The target is a WYL domain-containing protein from Bacillaceae.

Target sequence: MNDLLRSMREQIPIDIIYVSNKNIFTKRRILVKSMGEQLIRAYCFNRKLYRTFKKEQILSTQLVYQSQRSS

Starting minibinder sequence: SKERKKAIKIFKNLVKFLVKVADEVSPEHPFNATVKLLRKNPSLIKTFLEQAKKMRPKSSKERKVKSILLAALKEASQ

In silico complex, binder last:
């Protein structure tokens, strides 16, 4: 399953590991707004701004699920 | 060689990152990231394997990181 698509479809935050062109690795929490062929546009919680990310530079994804409600 | 030196620099950057996030994320997240990096850049595999085997972990974080790297190298080499 493509986690980026699920983030966009269900508006679930997603943690990504991203590698820059200078080979710097970062963890970013984002909310995917739209997807193109090579790029995604997402709100970046770390920067509090919309950013464009290259899909090929996203090394892994992990959906951020909120705690399930008790009852 | 120039390729080997670049690979070692990337390896060091990756290890630094993995140690930094070791307690923040589940191990599958960095495992998957490392596998994808190696599959997209297969020329890194030989040097990464050499460097990972040489690691002498000094903490539980570093042992976890070495384990993740070796597992990812095995996966990416198949």
């Amino acid at each position: 399953m493509n986690d980026l698509l699920r983030s966009m479809r269900e508006q679930i935050p997603i943690d990504i590991i991203y590698v820059s062109n200078k080979n710097i690795f970062t963890k970013r929490r984002i909310l995917v707004k739209s997807m193109g062929e090579q790029l995604i546009r997402a709100y970046c919680f770390n920067r509090k701004l919309y950013r464009t990310f290259k899909k090929e530079q996203i090394l892994s994804t992990q959906l951020v699920y909120q705690s399930q409600r008790s009852s | 060689s120039k390729e080997r030196k670049k690979a070692i620099k990337i390896f060091k950057n990756l290890v630094k990152f993995l140690v930094k996030v070791a307690d923040e994320v589940s191990p599958e997240h960095p495992f998957n990231a490392t596998v994808k990096l190696l599959r997209k850049n297969p020329s890194l595999i030989k040097t990464f394997l050499e460097q990972a085997k040489k690691m002498r972990p000094k903490s539980s974080k570093e042992r976890k990181v070495k384990s993740i790297l070796l597992a990812a190298l095995k996966e990416a080499s198949q």

All structures and binding changes described here come from computational modelling, and none has been measured.

Judged against the starting design, R56K is predicted to confer essentially no change in binding. Neither arginine nor lysine makes steady target contact from this binder loop. Elsewhere, binder Glu24 stops packing against target Lys27, at no evident cost. The starting sequence remains the working design.

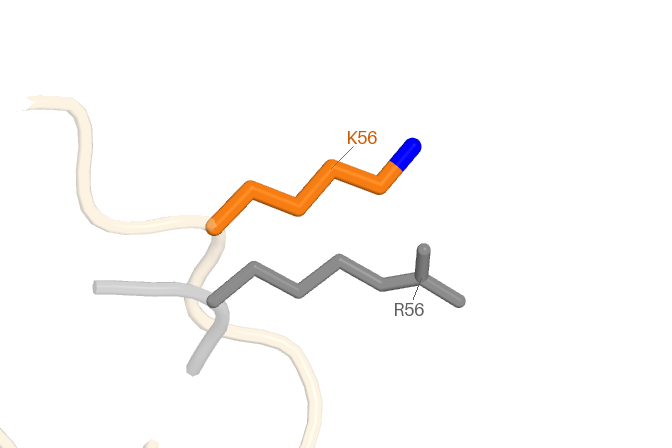
Close-up of R56K, with the old side chain gray and the new one orange; target residues, blue in these views, are too distant to appear. Here and below, any dashes link polar atoms that lie close in one sampled model; some don't hold up in repeat predictions, and the text doesn't count them.

E28L has no appreciable effect on predicted binding. Binder position 28, in helix 2, lacks lasting contact with the target as either glutamate or leucine, so the added hydrophobic surface apparently goes unused. The mutation is not kept.

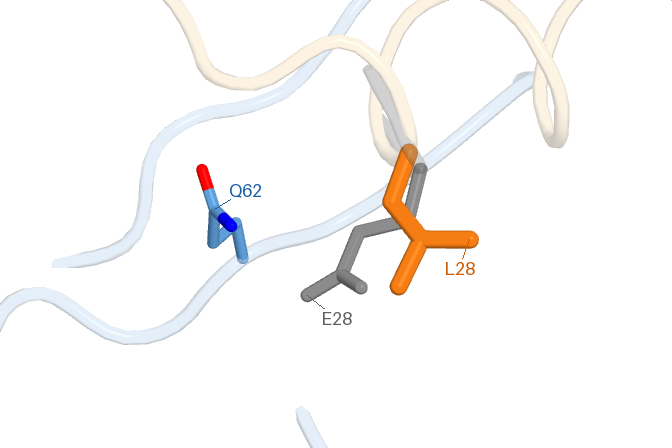
E28L with target Gln62.

The computed change in binding for N13Y/E28D/N32F is a large decrease, and the variant cannot be placed reliably on the target. In the working design, Asn13 of helix 1 hydrogen-bonds to the backbone of target Asn23 and packs against target Phe25. Binder Glu28 has no steady contact, and binder Asn32 only grazes target Leu59 and Ser60. Loss of the Asn13 hydrogen bond is a plausible cause, but the three effects cannot be separated.

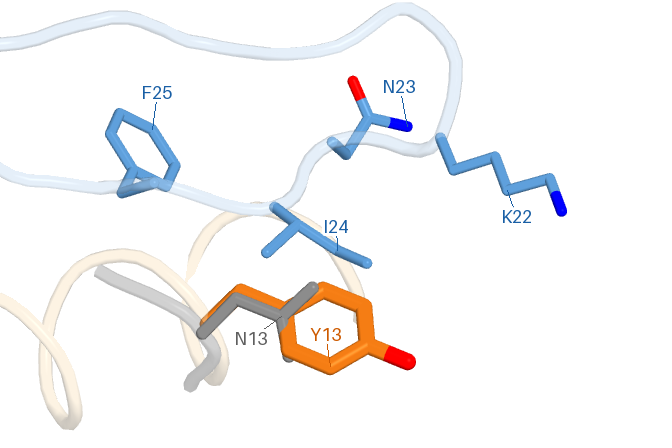
N13Y with target Lys22, Asn23, Ile24 and Phe25.

Relative to the working design, F17Y/V25I/H29L confers greatly diminished binding in the model. Binder Tyr17 retains the phenylalanine's packing on target Ile17, Phe25 and Thr26, and trades packing on Lys27 for a hydrogen bond to its backbone. Binder Ile25 contacts target Lys27 as valine did. In helix 2, Leu29 keeps the backbone hydrogen bond to target Ser60 but loses the histidine's side-chain bond to it and the packing on target Ile16 and Gln62. Binder Glu24 and Ser26 also lose contacts, suggesting a broadly loosened interface.

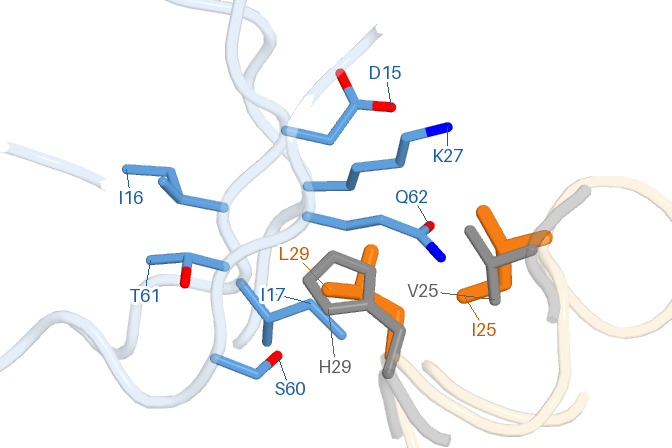
H29L and V25I with target residues including Ile16, Ile17, Lys27, Ser60 and Gln62.

F17W is predicted to weaken binding severely. Although larger, tryptophan reaches only target Ile17 and Phe25, giving up Thr26 and Lys27. Binder Glu24, Ser26 and His29 also lose contacts with target Lys27, Gln62 and Ile16, respectively. The indole probably fits poorly and shifts the neighboring binder residues.

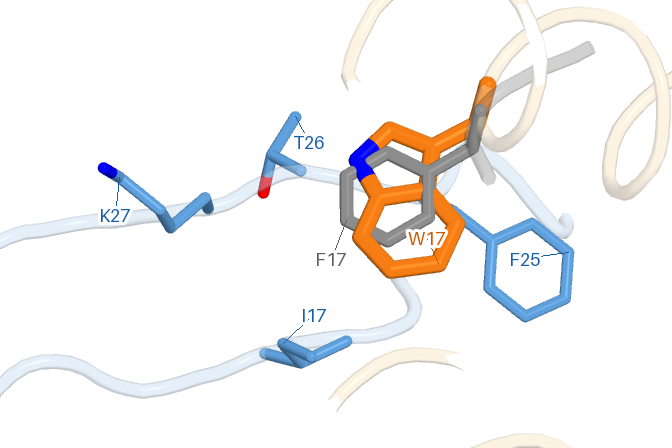
F17W with target Ile17, Phe25, Thr26 and Lys27.

For L14E, the model gives a large decrease in binding and no dependable bound structure. Binder Leu14, in helix 1, packs against the ring of target Phe25. Glutamate would bring a charge into this nonpolar contact, likely paying a steep price for shedding water.

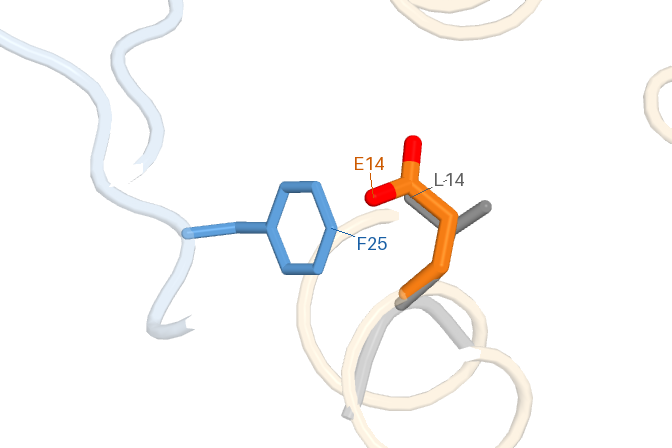
L14E, overlaid on the earlier design's pose, with target Phe25.

Judged against the working design, F17L/V21I/T34A is predicted to confer improved binding. Binder Leu17 contacts target Phe25 and Thr26 but not Ile17 or Lys27. One turn along helix 1, Ile21 reaches target Lys27, which valine did not steadily touch, while binder Glu24 stops packing there. Binder position 34 stays out of the interface, although alanine may favor helix 2. Leucine and isoleucine may together fit the target strands better, but no single mutation can be credited. This variant becomes the working design.

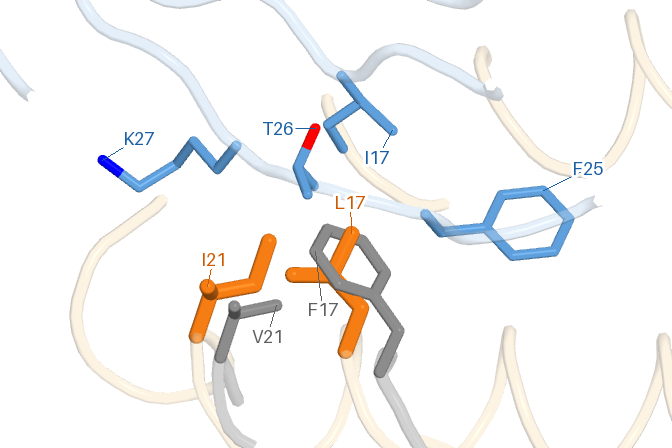
F17L and V21I with target Ile17, Phe25, Thr26 and Lys27.

E28Q leaves predicted binding about the same and is not adopted. Neither side chain engages the target steadily, and, as with leucine, removing the charge at binder position 28 seems immaterial.

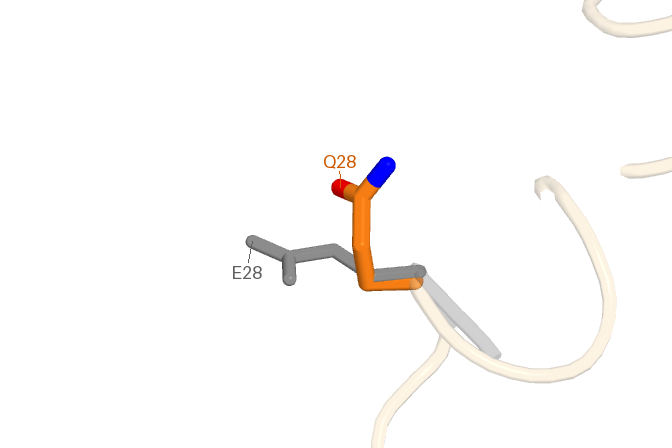
E28Q, with no target residue near enough to be drawn.

The computed change in binding for I10Y is a decrease. Binder Ile10, in helix 1, packs against target Asn23 and Phe25. Tyrosine keeps the Asn23 contact and adds a hydrogen bond to it, but leaves Phe25. The polar gain apparently fails to repay the lost hydrophobic packing.

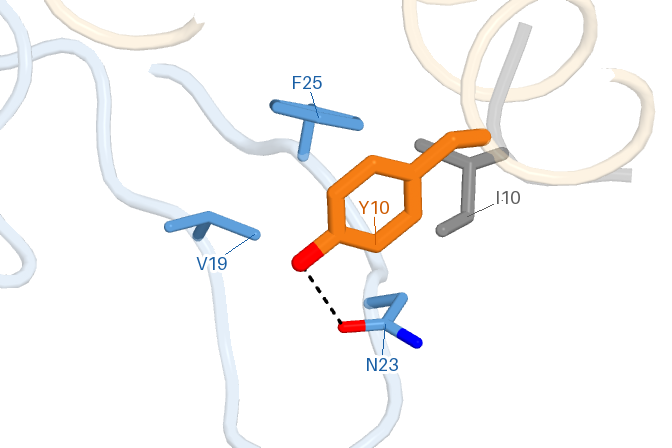
I10Y with target Val19, Asn23 and Phe25.

Compared with the working design, L14R/H29W/K36R confers sharply diminished predicted binding, with no reliable placement on the target. The mutations replace binder Leu14 against target Phe25, the extensively packed binder His29, and Lys36 of helix 2, which contacts target Leu59 and hydrogen-bonds to the target Ile58 backbone. A charge at binder position 14 may be harmful, as with glutamate, but crowding by tryptophan could also contribute.

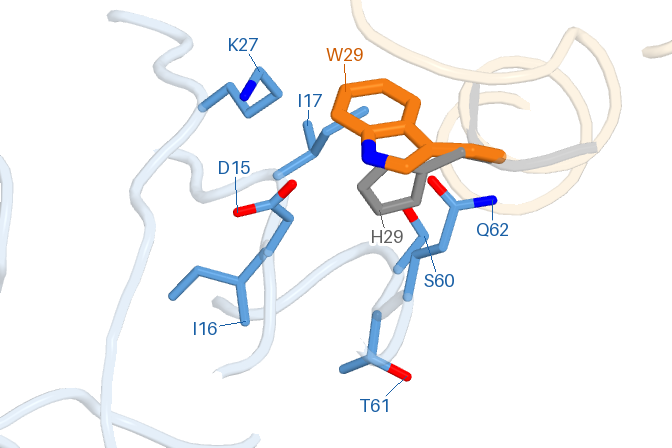
H29W, overlaid on the earlier design's pose, with target residues including Ile16, Ile17, Ser60 and Gln62.

I21Q/V25S/H29S weakens modelled binding. Binder Gln21 still packs against target Lys27, but Ser25, in the loop between helices 1 and 2, loses that contact. Binder Ser29 preserves both hydrogen bonds to target Ser60 yet gives up all the histidine's packing. Although binder Leu17 gains contact with target Ile17, the result suggests that hydrogen bonds do not make up for the lost surface.

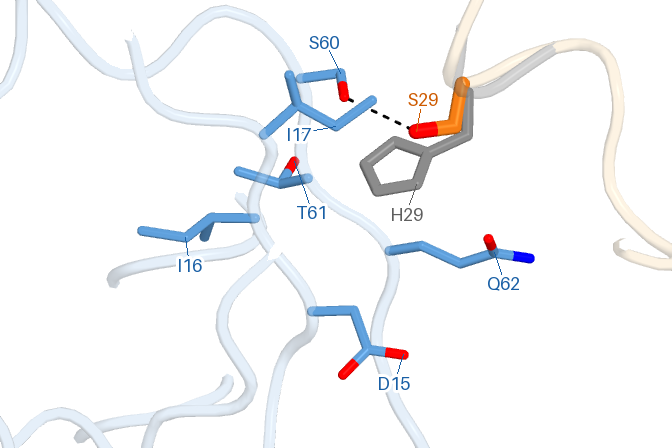
H29S with target Asp15, Ile16, Ile17, Ser60, Thr61 and Gln62.

For L17Q/E24N/K40I, the prediction is a large decrease in binding. Binder Gln17 loses target Thr26 and sets a polar amide against target Phe25. Binder Asn24 drops the glutamate's marginal contact with target Lys27. In helix 2, Ile40 only brushes target Glu56, whose backbone accepted a hydrogen bond from the lysine. The changes at binder positions 17 and 40 seem the likelier causes.

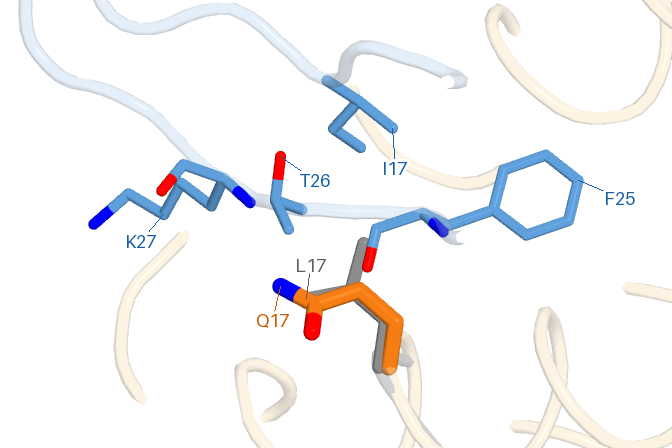
L17Q with target Ile17, Phe25, Thr26 and Lys27.

Against the working design, I10L/A33R/K40Y is expected to confer much poorer binding, and its bound position is uncertain. It alters binder Ile10 beside target Asn23 and Phe25, and removes the lysine that bonds to target Glu56. Binder Ala33, in helix 2, lies against target Ile17 and Leu59, where a long, charged arginine may not fit, although that mutation is not tested alone.

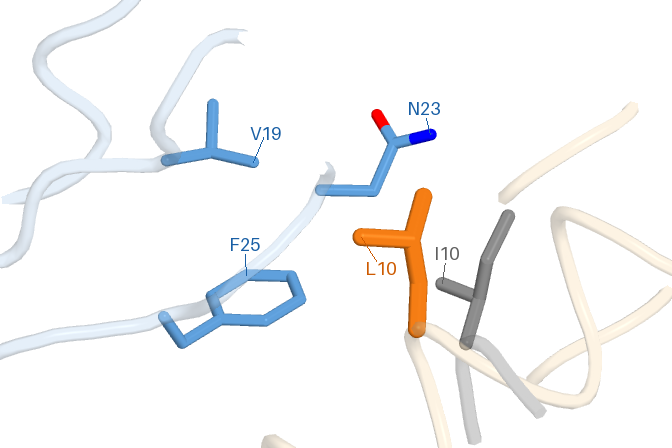
I10L with target Val19, Asn23 and Phe25.

E24D has no notable effect on computed binding and is not kept. In the working design, Glu24 of helix 1 makes only glancing contact with target Lys27, so little appears to be lost when the shorter aspartate makes no steady contact.

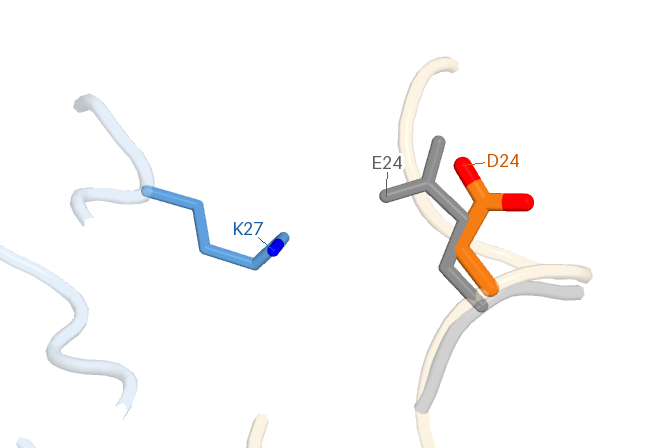
E24D with target Lys27.

The predicted change in binding for L17Y is a large decrease, with no trustworthy model of the complex. Binder Leu17 sits against target Phe25 and Thr26. Since phenylalanine is accommodated in the starting design, an aromatic ring is not inherently excluded. The added hydroxyl, or crowding beside binder Ile21, may be responsible.

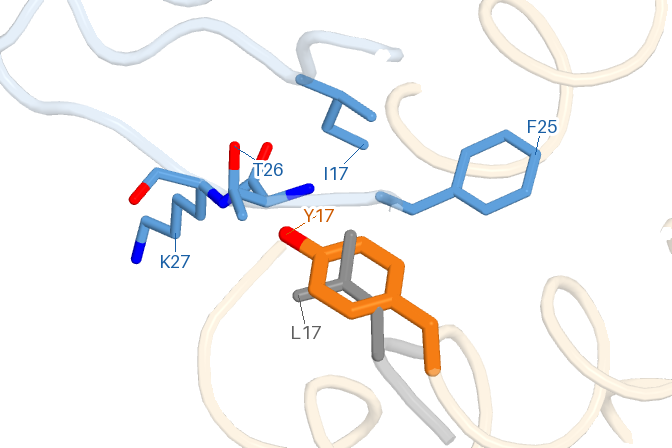
L17Y with target Ile17, Phe25, Thr26 and Lys27.

Judged against the working design, L17I/I21M/A33L confers greatly diminished predicted binding and no well-defined bound arrangement. It reshapes the binder's packing on target Phe25 and Thr26 (position 17), Lys27 (position 21), and Ile17 and Leu59 (position 33). All three side chains remain nonpolar, which points to shape. As with arginine, leucine may be too large to replace binder Ala33, but the cause is unresolved.

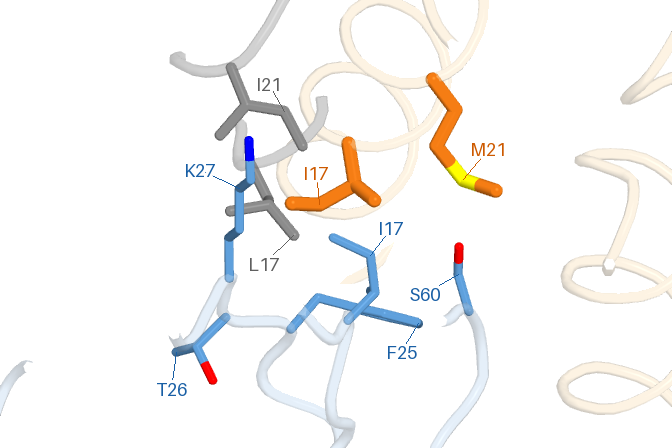
L17I and I21M with target Ile17, Phe25, Thr26, Lys27 and Ser60.

I21V/A22S/P30Q has little effect on predicted binding and is not carried forward. Binder Val21 maintains contact with target Lys27, so isoleucine is not essential in this context. Binder position 22 stays clear of the target, and Gln30 loses the proline's faint contact with target Ile17. Elsewhere, binder Ser26 gains a backbone hydrogen bond to target Gln62 and binder Lys40 a salt bridge with target Glu56, while binder His29 loses target Ile16. These shifts may offset one another.

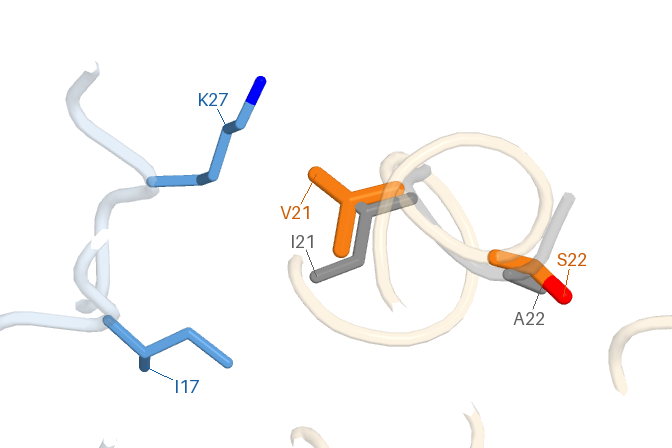
I21V and A22S with target Ile17 and Lys27.

For H29F, the computed change in binding is an increase. Binder Phe29 retains the histidine's packing on target Ile16, Ile17, Ser60, Thr61 and Gln62 and extends it to Asp15 and Lys27. The backbone hydrogen bond to target Ser60 survives, while the side-chain bond is lost. Binder Leu17 also gains contact with target Ile17. The larger, less polar ring probably fills this site well enough to outweigh the missing bond, and the mutation is kept.

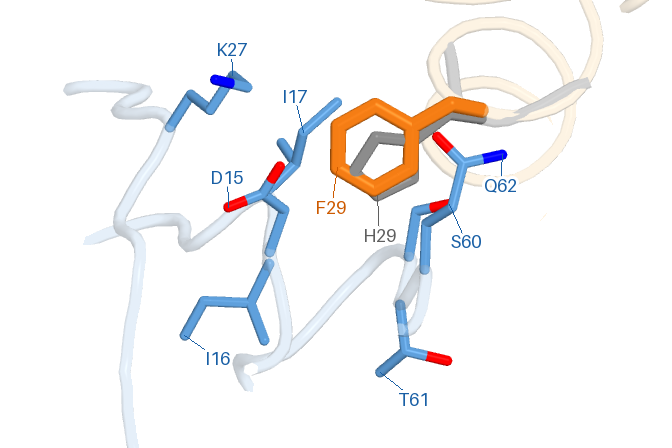
H29F with target Asp15, Ile16, Ile17, Lys27, Ser60, Thr61 and Gln62.

The best design overall carries F17L/V21I/H29F/T34A. It is predicted to bind far better than the starting design, and its interface is modelled with confidence.

Final sequence: SKERKKAIKIFKNLVKLLVKIADEVSPEFPFNAAVKLLRKNPSLIKTFLEQAKKMRPKSSKERKVKSILLAALKEASQ

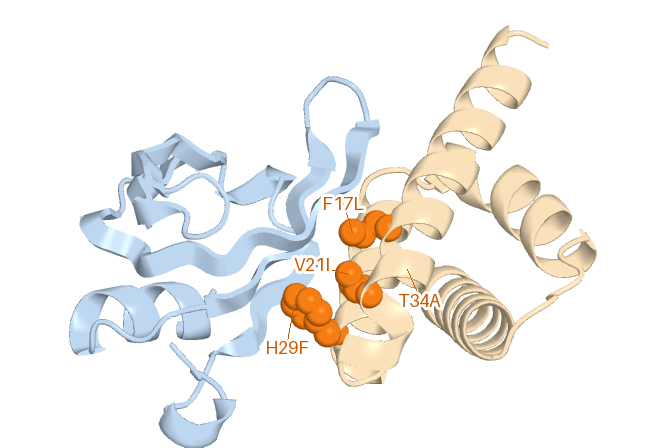
The final complex, with the target pale blue, the binder pale orange and the side chains that differ from the start as orange spheres.

The predictions favor close, nonpolar packing on the target's strands. Target Phe25 is covered by binder Ile10, Leu14, Leu17 and Leu37, and target Lys27 by binder Ile21 and Val25. Binder position 29 favors phenylalanine, spanning target residues 15–17 and 60–62, while the small binder Ala33 rests against target Ile17 and Leu59. Around this core, binder Asn13, Lys36 and Lys40 hydrogen-bond to the backbone of target Asn23, Ile58 and Glu56, respectively. Binder Ser26 bonds to target Gln62, and binder Glu24 forms a salt bridge with target Lys27, though that acidic residue tolerated shortening.

Single mutations argue against a negative charge at binder position 14, tyrosine at 10, and tyrosine or tryptophan at 17. Combined mutations suggest, less firmly, avoiding bulk at 33 and the loss of Asn13 or Lys40. Binder positions 28 and 56 appear indifferent to the substitutions tried. Overall, the predictions favor well-fitted hydrophobic contact over an extra side-chain hydrogen bond.